Designing a minibinder for a DUF4440 protein

Let's begin with a tryptophan. It sits on a helix of our target, a DUF4440 domain-containing protein from Actinomycetes, and offers a broad aromatic face to a partner. Around it lie hydrophobic loop residues, a few charges and the edge of a sheet.

Here is the target: MGQHDRGEVRDEDAVRALAGALAEAWNRGDADAYGEVFTEDAEYVDFMGQRARGRREIVETHRWLFATVLKGSRMSGVGPSGAEVRFLTPDVAVLVSTEGGVALPGQELTSDRLSTVTLVAVRRAGGWRFAHFQNTRQQAPAGQGVGRRD

And here is our starting minibinder, 78 residues long: MEVRLIEFRSYSEFLDFIKKAKKAEVKVVETERGNPVAVIPLEGKYYVFSADGLLVAVAESEEEAYREAIRRYGRVEK

The predicted pose of the binder on its target:
Amino acid sequence: MGQHDRGEVRDEDAVRALAGALAEAWNRGDADAYGEVFTEDAEYVDFMGQRARGRREIVETHRWLFATVLKGSRMSGVGPSGAEVRFLTPDVAVLVSTEGGVALPGQELTSDRLSTVTLVAVRRAGGWRFAHFQNTRQQAPAGQGVGRRD
Amino acid sequence: MEVRLIEFRSYSEFLDFIKKAKKAEVKVVETERGNPVAVIPLEGKYYVFSADGLLVAVAESEEEAYREAIRRYGRVEK
Repeated sequence: MGQHDRGEVRDEDAVRALAGALAEAWNRGDADAYGEVFTEDAEYVDFMGQRARGRREIVETHRWLFATVLKGSRMSGVGPSGAEVRFLTPDVAVLVSTEGGVALPGQELTSDRLSTVTLVAVRRAGGWRFAHFQNTRQQAPAGQGVGRRD
Repeated sequence: MEVRLIEFRSYSEFLDFIKKAKKAEVKVVETERGNPVAVIPLEGKYYVFSADGLLVAVAESEEEAYREAIRRYGRVEK
């Protein structure tokens, strides 16, 4: 394995570890730790299209959610091995998970909560952090999804 | 009094709701299915918000809000 291969392996490992830290923070309900995986200017788009701008808004929103409607929830299918990783440049990676989502307390992730999660990681002086989070709830096409899937 | 469902018409409308909800005294109701449901008193009404997130039920009283949470997710029985 050449030096380029080792550098790329270390970077992929670092990006996957960052996804692990993201999921761990969610699973503990730790909004401050959750915010630490993001850049200060990161943007965050939830499954409803709500956009948080900057780490501060990400932390404030998730602190509220973890105390309320996401209390005890788990981020499933997103973590060190949960996503495909593709480097756009040596300093920019895109992660996509198609098997992830937020599971309700004490339950496995159900198909109606399955999401495609896209993360953009950037390397800056302080290491790798996520600059963007995008959550797309998977849905059947209109007309074919009339009537709930079970 | 009836309970009605609201969809947010824009991201700005949803963000305004969240800003107000952060300042309210939110009660979290555990339901039979395990979904935490937030009952949020705002501007004389009670909003029922869940991790399903897409729809918000609005009731005129706390009792109606609790009834809607139970109807949607089952009774919280211990």

All the structures and binding changes we will discuss are a model's predictions, and none has been observed in the laboratory.

The tryptophan is the target's W64, and the binder surrounds it with I18, A21 and K22 from its first helix, V26 from a loop and F49 from a strand. Nearby, the binder's P36, F49 and A51 meet the target's V69, and the binder's D52 forms a salt bridge with the target's R113. A script chooses the substitutions, always in the binder. We compare each mutant with the reference, the best design so far, which for now is the starting one.

The F14G+V28P variant is predicted to bind the target far worse. The binder's F14 rests against the target's M48, and its V28 against T68, but the mutant cannot be placed reliably. Glycine in a helix and proline in a strand both tend to undermine structure, so the fold itself may suffer.

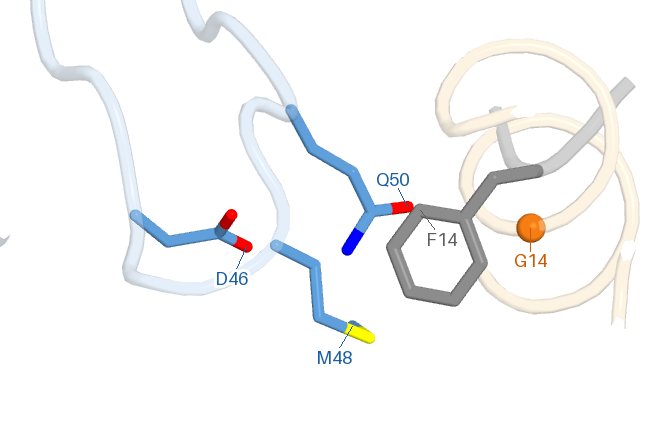
F14G is shown near the target's D46, M48 and Q50, with the old side chain gray, the new one orange and target residues blue. Here and below, any dashes link polar atoms that lie close in one sampled model; a bond that most other predictions lack is treated as absent in the text.

Our calculations indicate that F8Y+K22F strongly disfavors complex formation. The binder's F8 has no lasting target contact, while K22 lies against the target's W64. Phenylalanine might seem a natural partner for tryptophan, yet no dependable complex emerges, and we cannot tell which substitution is responsible.

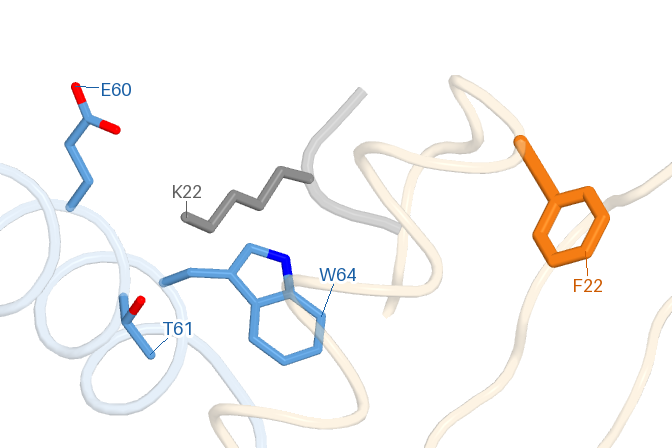
K22F is overlaid on the earlier design's pose, beside the target's E60, T61 and W64.

P36L+E77D renders the binder more potent in the model. Leucine, on the binder's third strand, keeps proline's contacts with the target's V69 and K71 and gives up P105, while position 77 stays out of contact. The binder also shifts: its Y11 leaves the target's G49 for Q50, R51 and A52, its F14 leaves M48, and its L15 leaves Q50. Leucine plausibly suits a strand better than proline, though the pair shares the credit. This mutant becomes the reference.

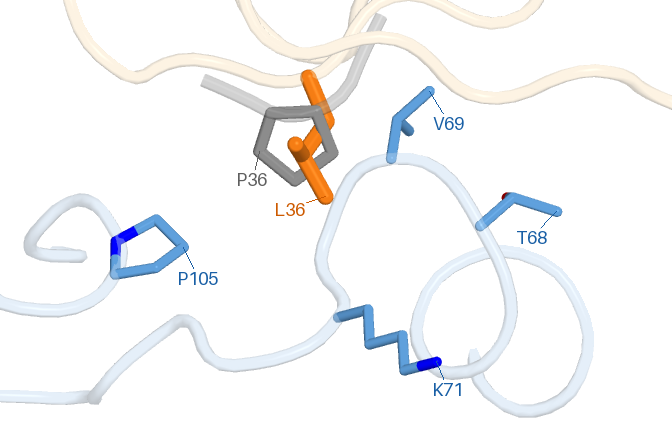
P36L is shown with the target's T68, V69, K71 and P105.

I18N+F49L is worth a look, because it severely impairs predicted binding. Both original residues touch the target's W64, and the binder's F49 also reaches L65 and V69. With one position polar and the other smaller, the binder finds no trustworthy pose, perhaps because the hydrophobic center of the interface has been thinned.

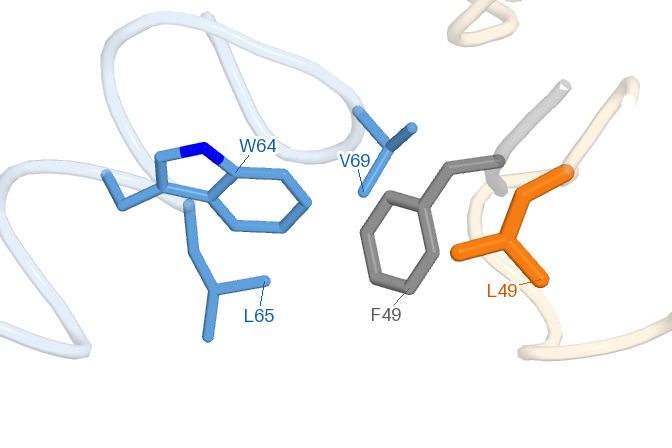
F49L is shown with the target's W64, L65 and V69.

Variant K19L+L36A behaves as a compromised binder in the calculations. Lysine 19 only grazes the target's E60, and leucine makes no lasting contact. Alanine 36 keeps the target's V69 but loses K71, probably for lack of reach. The binder's F49 and A51 also lose the target's L65 and V69, respectively, despite a new backbone hydrogen bond from its F8 to Q50.

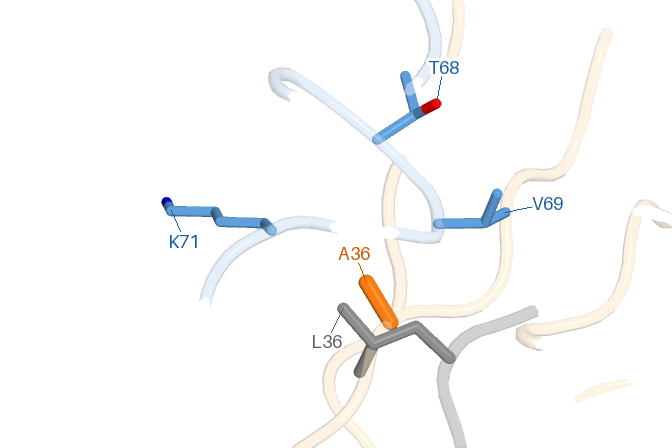
L36A is shown with the target's T68, V69 and K71.

If V26H+V37F is made, the binder is expected to bind far worse. These valines only brush the target, at T68 and V69 respectively, and the mutant has no well-defined placement. Such light contacts explain little, though the rings may be too bulky here.

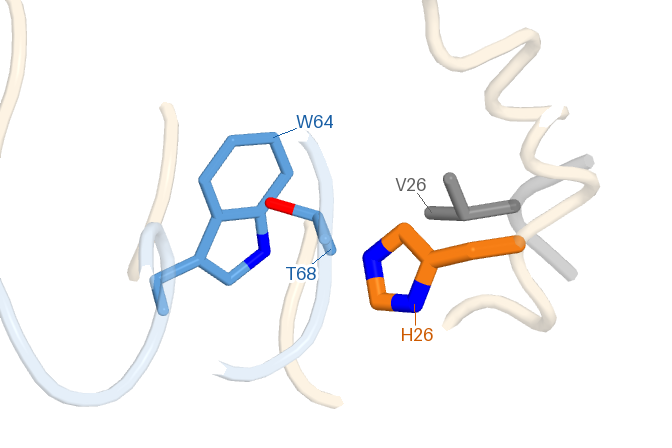
V26H is shown with the target's W64 and T68.

The I18K+D52E variant is predicted to bind much more weakly, and its position on the target is uncertain. Lysine brings a charge where the binder's I18 meets the target's W64. Glutamate keeps the charge that pairs with the target's R113, but on a longer arm. I suspect position 18, where asparagine also appeared in a poor mutant, but neither was tested alone.

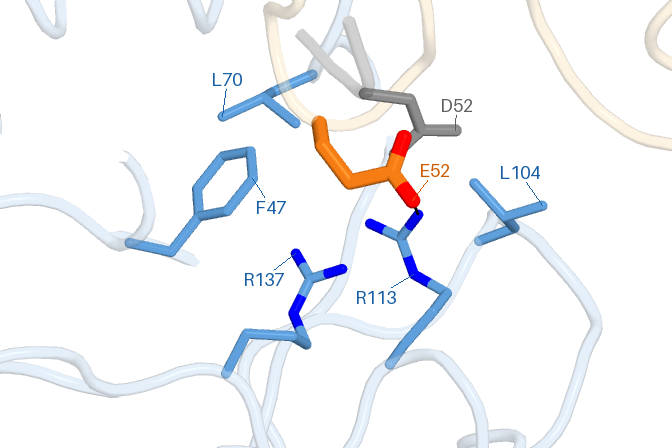
D52E is shown with the target's F47, L70, L104, R113 and R137.

Our calculations indicate that G34S+A38G heavily disfavors the complex. The binder's G34 skims the target's L104, P105 and Q107, and its A38 skims V69. The mutant yields no convincing pose. With so little contact to lose, the cause may lie in the shape of this binder strand.

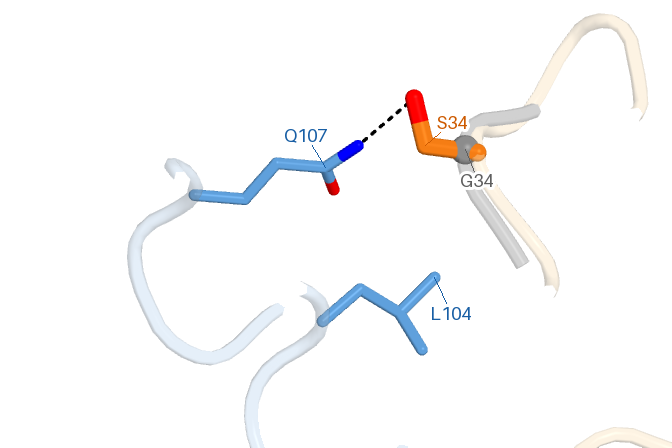
G34S is shown with the target's L104 and Q107.

Y11W+K19R renders the binder far more potent, according to the model. Tryptophan gives up tyrosine's hydrogen bond to the target's T61, but still touches Q50, R51, A52 and T61 and extends to Y44 and D46. Arginine turns a glancing contact with the target's E60 into close packing and a salt bridge. The binder's F8 and S10 also gain backbone hydrogen bonds to the target's Q50. The broader ring and the charge pair may both contribute, and we carry both into the new reference.

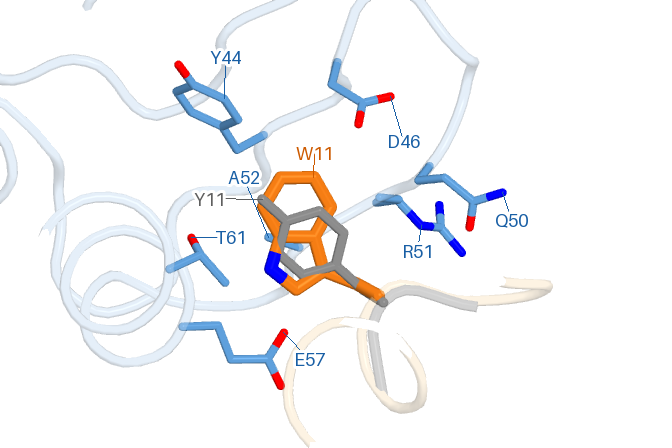
Y11W is shown with the target's Y44, D46, Q50, R51, A52, E57 and T61.

R33S+L36K deserves a look, because it weakens computed binding. Serine preserves the backbone hydrogen bond to the target's Q107, and lysine still touches V69 and K71, although the binder's A51 loses the target's L70. The contacts say little, but a positive charge beside the target's K71 may be unwelcome.

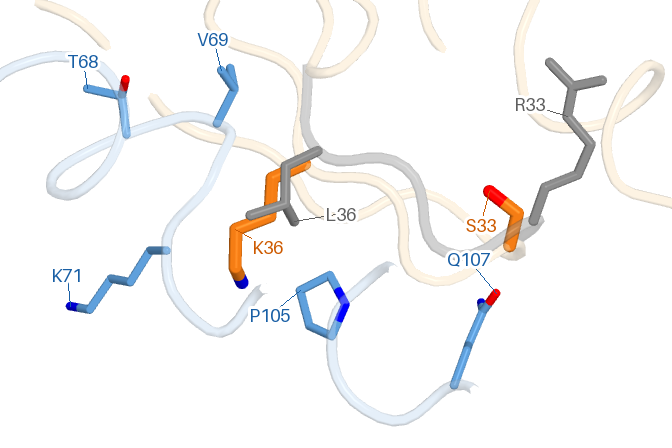
L36K and R33S are shown with the target's T68, V69, K71, P105 and Q107.

Variant I40V+L54R behaves in the model as roughly equivalent to the reference. Valine still meets the target's W64, and arginine still meets M48, presumably through its hydrocarbon stem. Other contacts trade off: the binder's F14 gains the target's W64, for example, as its A21 loses it. We keep the reference.

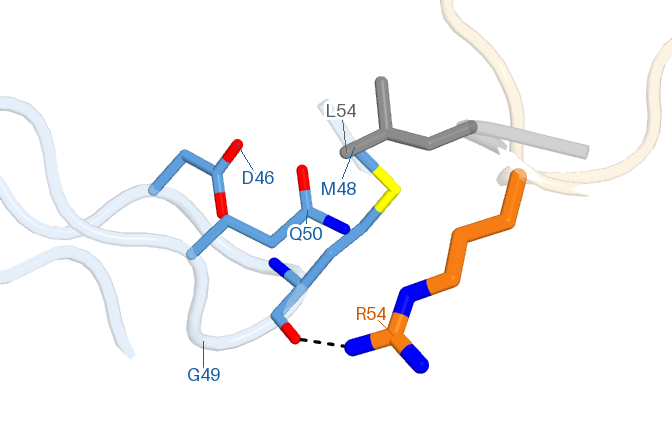
L54R is shown with the target's D46, M48, G49 and Q50.

If I40T+G53A is made, binding is expected to be far worse. Threonine loses the contact with the target's W64, and alanine loses glycine's faint touch on F47. The backbone hydrogen bonds from the binder's F8 and S10 to the target's Q50 go too. Since valine was tolerated at 40, threonine's polarity may matter, or the binder's loop may need its glycine.

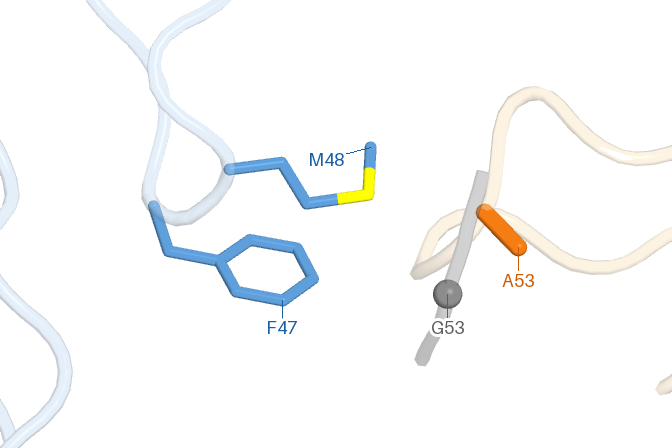
G53A is shown with the target's F47 and M48.

The R19Q+N35A variant is predicted to bind worse. Alanine keeps asparagine's contact with the target's L104, but glutamine hardly reaches E60, and the salt bridges from the binder's R19 and K22 both disappear. A new bridge from the binder's D52 to the target's R137 evidently does not compensate. This fits a preference for positive charge at 19.

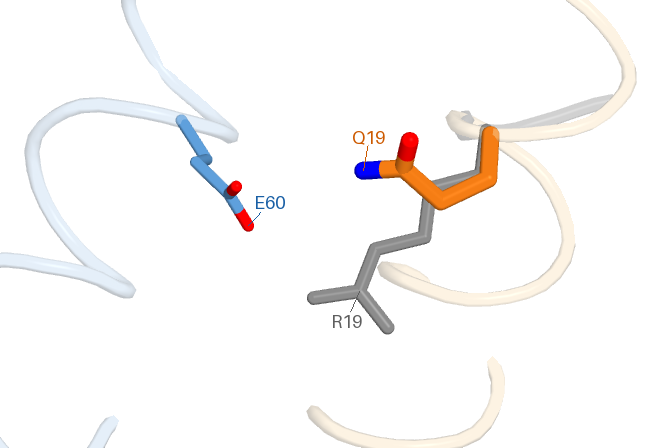
R19Q is shown with the target's E60.

Our calculations indicate that I18V+L36W greatly disfavors complex formation. Valine keeps the target's W64 but loses T61, and tryptophan trades the target's V69 and K71 for P105. The binder's K22 also loses the target's W64, and its R33 loses Q107. One side chain may be too small and the other too large.

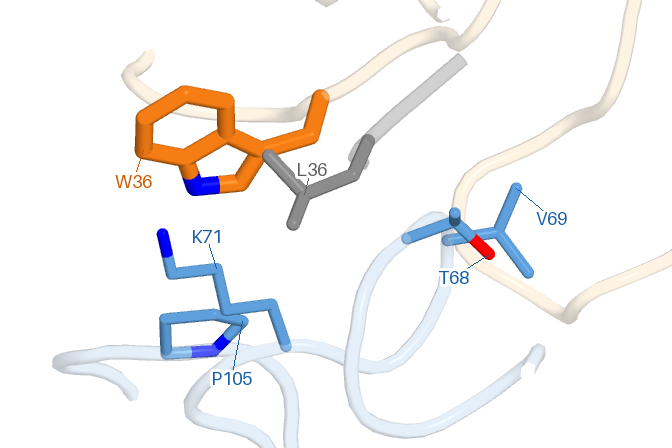
L36W is shown with the target's T68, V69, K71 and P105.

R9V+L15V renders the binder less potent in the prediction. Position 9 only brushes the target's Q50 either way. The binder's L15 lies against the target's E57 and E60, whereas valine just grazes E60 and T61. Being shorter and less suited to a helix, it is the likelier cause.

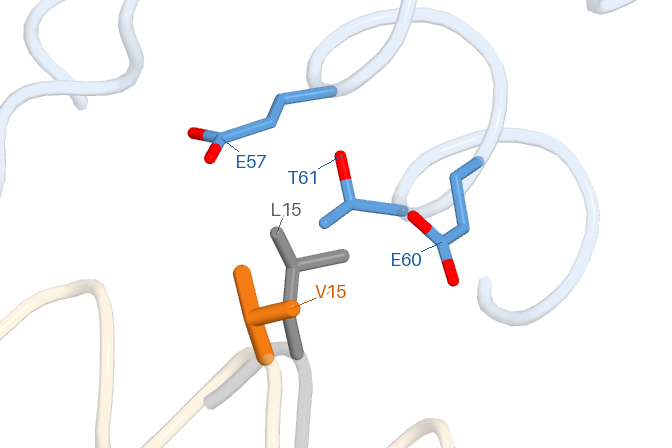
L15V is shown with the target's E57, E60 and T61.

W11L+L36W is worth examining, because it sharply impairs modelled binding, leaving no reliable pose. Leucine probably cannot span the target's surface from Y44 to T61 as the binder's W11 does. But L36W, which replaces the leucine against the target's V69 and K71, appeared in another poor mutant, so we cannot blame position 11 alone.

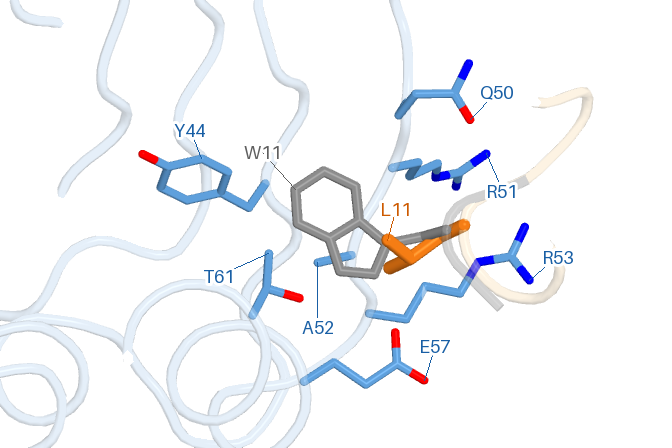
W11L is shown with the target's Y44, Q50, R51, A52, R53, E57 and T61.

Variant S10R+V37R behaves as a badly compromised binder in the model. Arginine 10 exchanges serine's backbone hydrogen bond to the target's Q50 for a salt bridge with E57, but also presses against the like-charged R53. Position 37 still only skims the target's V69. The binder shifts, and its W11 loses its packing against the target's Y44 and D46, despite new hydrogen bonds. Repulsion may contribute.

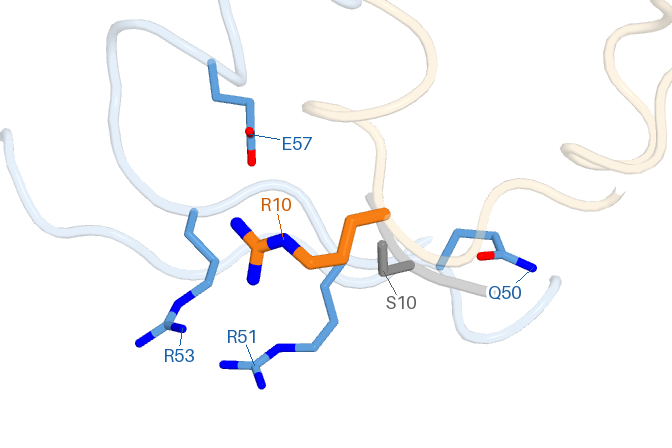
S10R is shown with the target's Q50, R51, R53 and E57.

If F17D+V37L is made, the binder is expected to bind far worse. Its F17 and V37 scarcely touch the target's W64 and V69, respectively, yet the mutant cannot be positioned with any certainty. These residues may support the binder's own core, where aspartate would be costly.

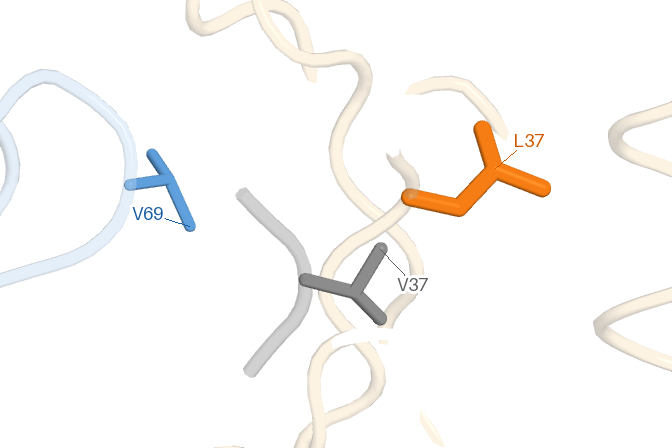
V37L is shown with the target's V69.

Our best design, then, carries Y11W+K19R+P36L+E77D, and is predicted to bind far better than the start, with a confidently modelled interface.

Here is its sequence: MEVRLIEFRSWSEFLDFIRKAKKAEVKVVETERGNLVAVIPLEGKYYVFSADGLLVAVAESEEEAYREAIRRYGRVDK

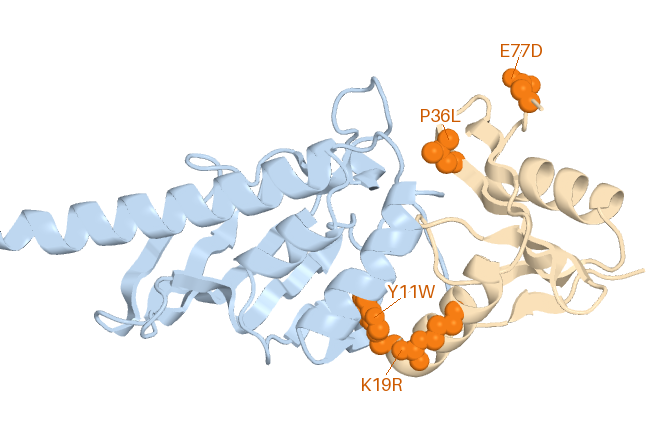
The whole final complex is shown with the target pale blue, the binder pale orange and side chains that differ from the start as orange spheres.

So what does this target want? Remembering that substitutions always came in pairs, the predictions favor hydrophobic cover for the target's W64, L65 and V69, supplied by the binder's F14, I18, F49 and isoleucine or valine at 40. They favor a broad aromatic at binder position 11, best tryptophan among those tried, against the target's Y44, D46 and Q50 to A52. They favor leucine at binder positions 15 and 36, and positive side chains, R19 and K22, facing the target's E60. The best design also retains the binder's D52 opposite the target's R113, and backbone hydrogen bonds to the target's Q50 and Q107.

The predictions argue against polar residues at binder positions 18 and 40, against tiny, charged or bulky ones at 36, and against arginine near the target's R53. They also counsel leaving the binder's F17, G34, V37 and G53 alone: these hardly touch the target, yet every mutant that changes one is predicted to bind far worse.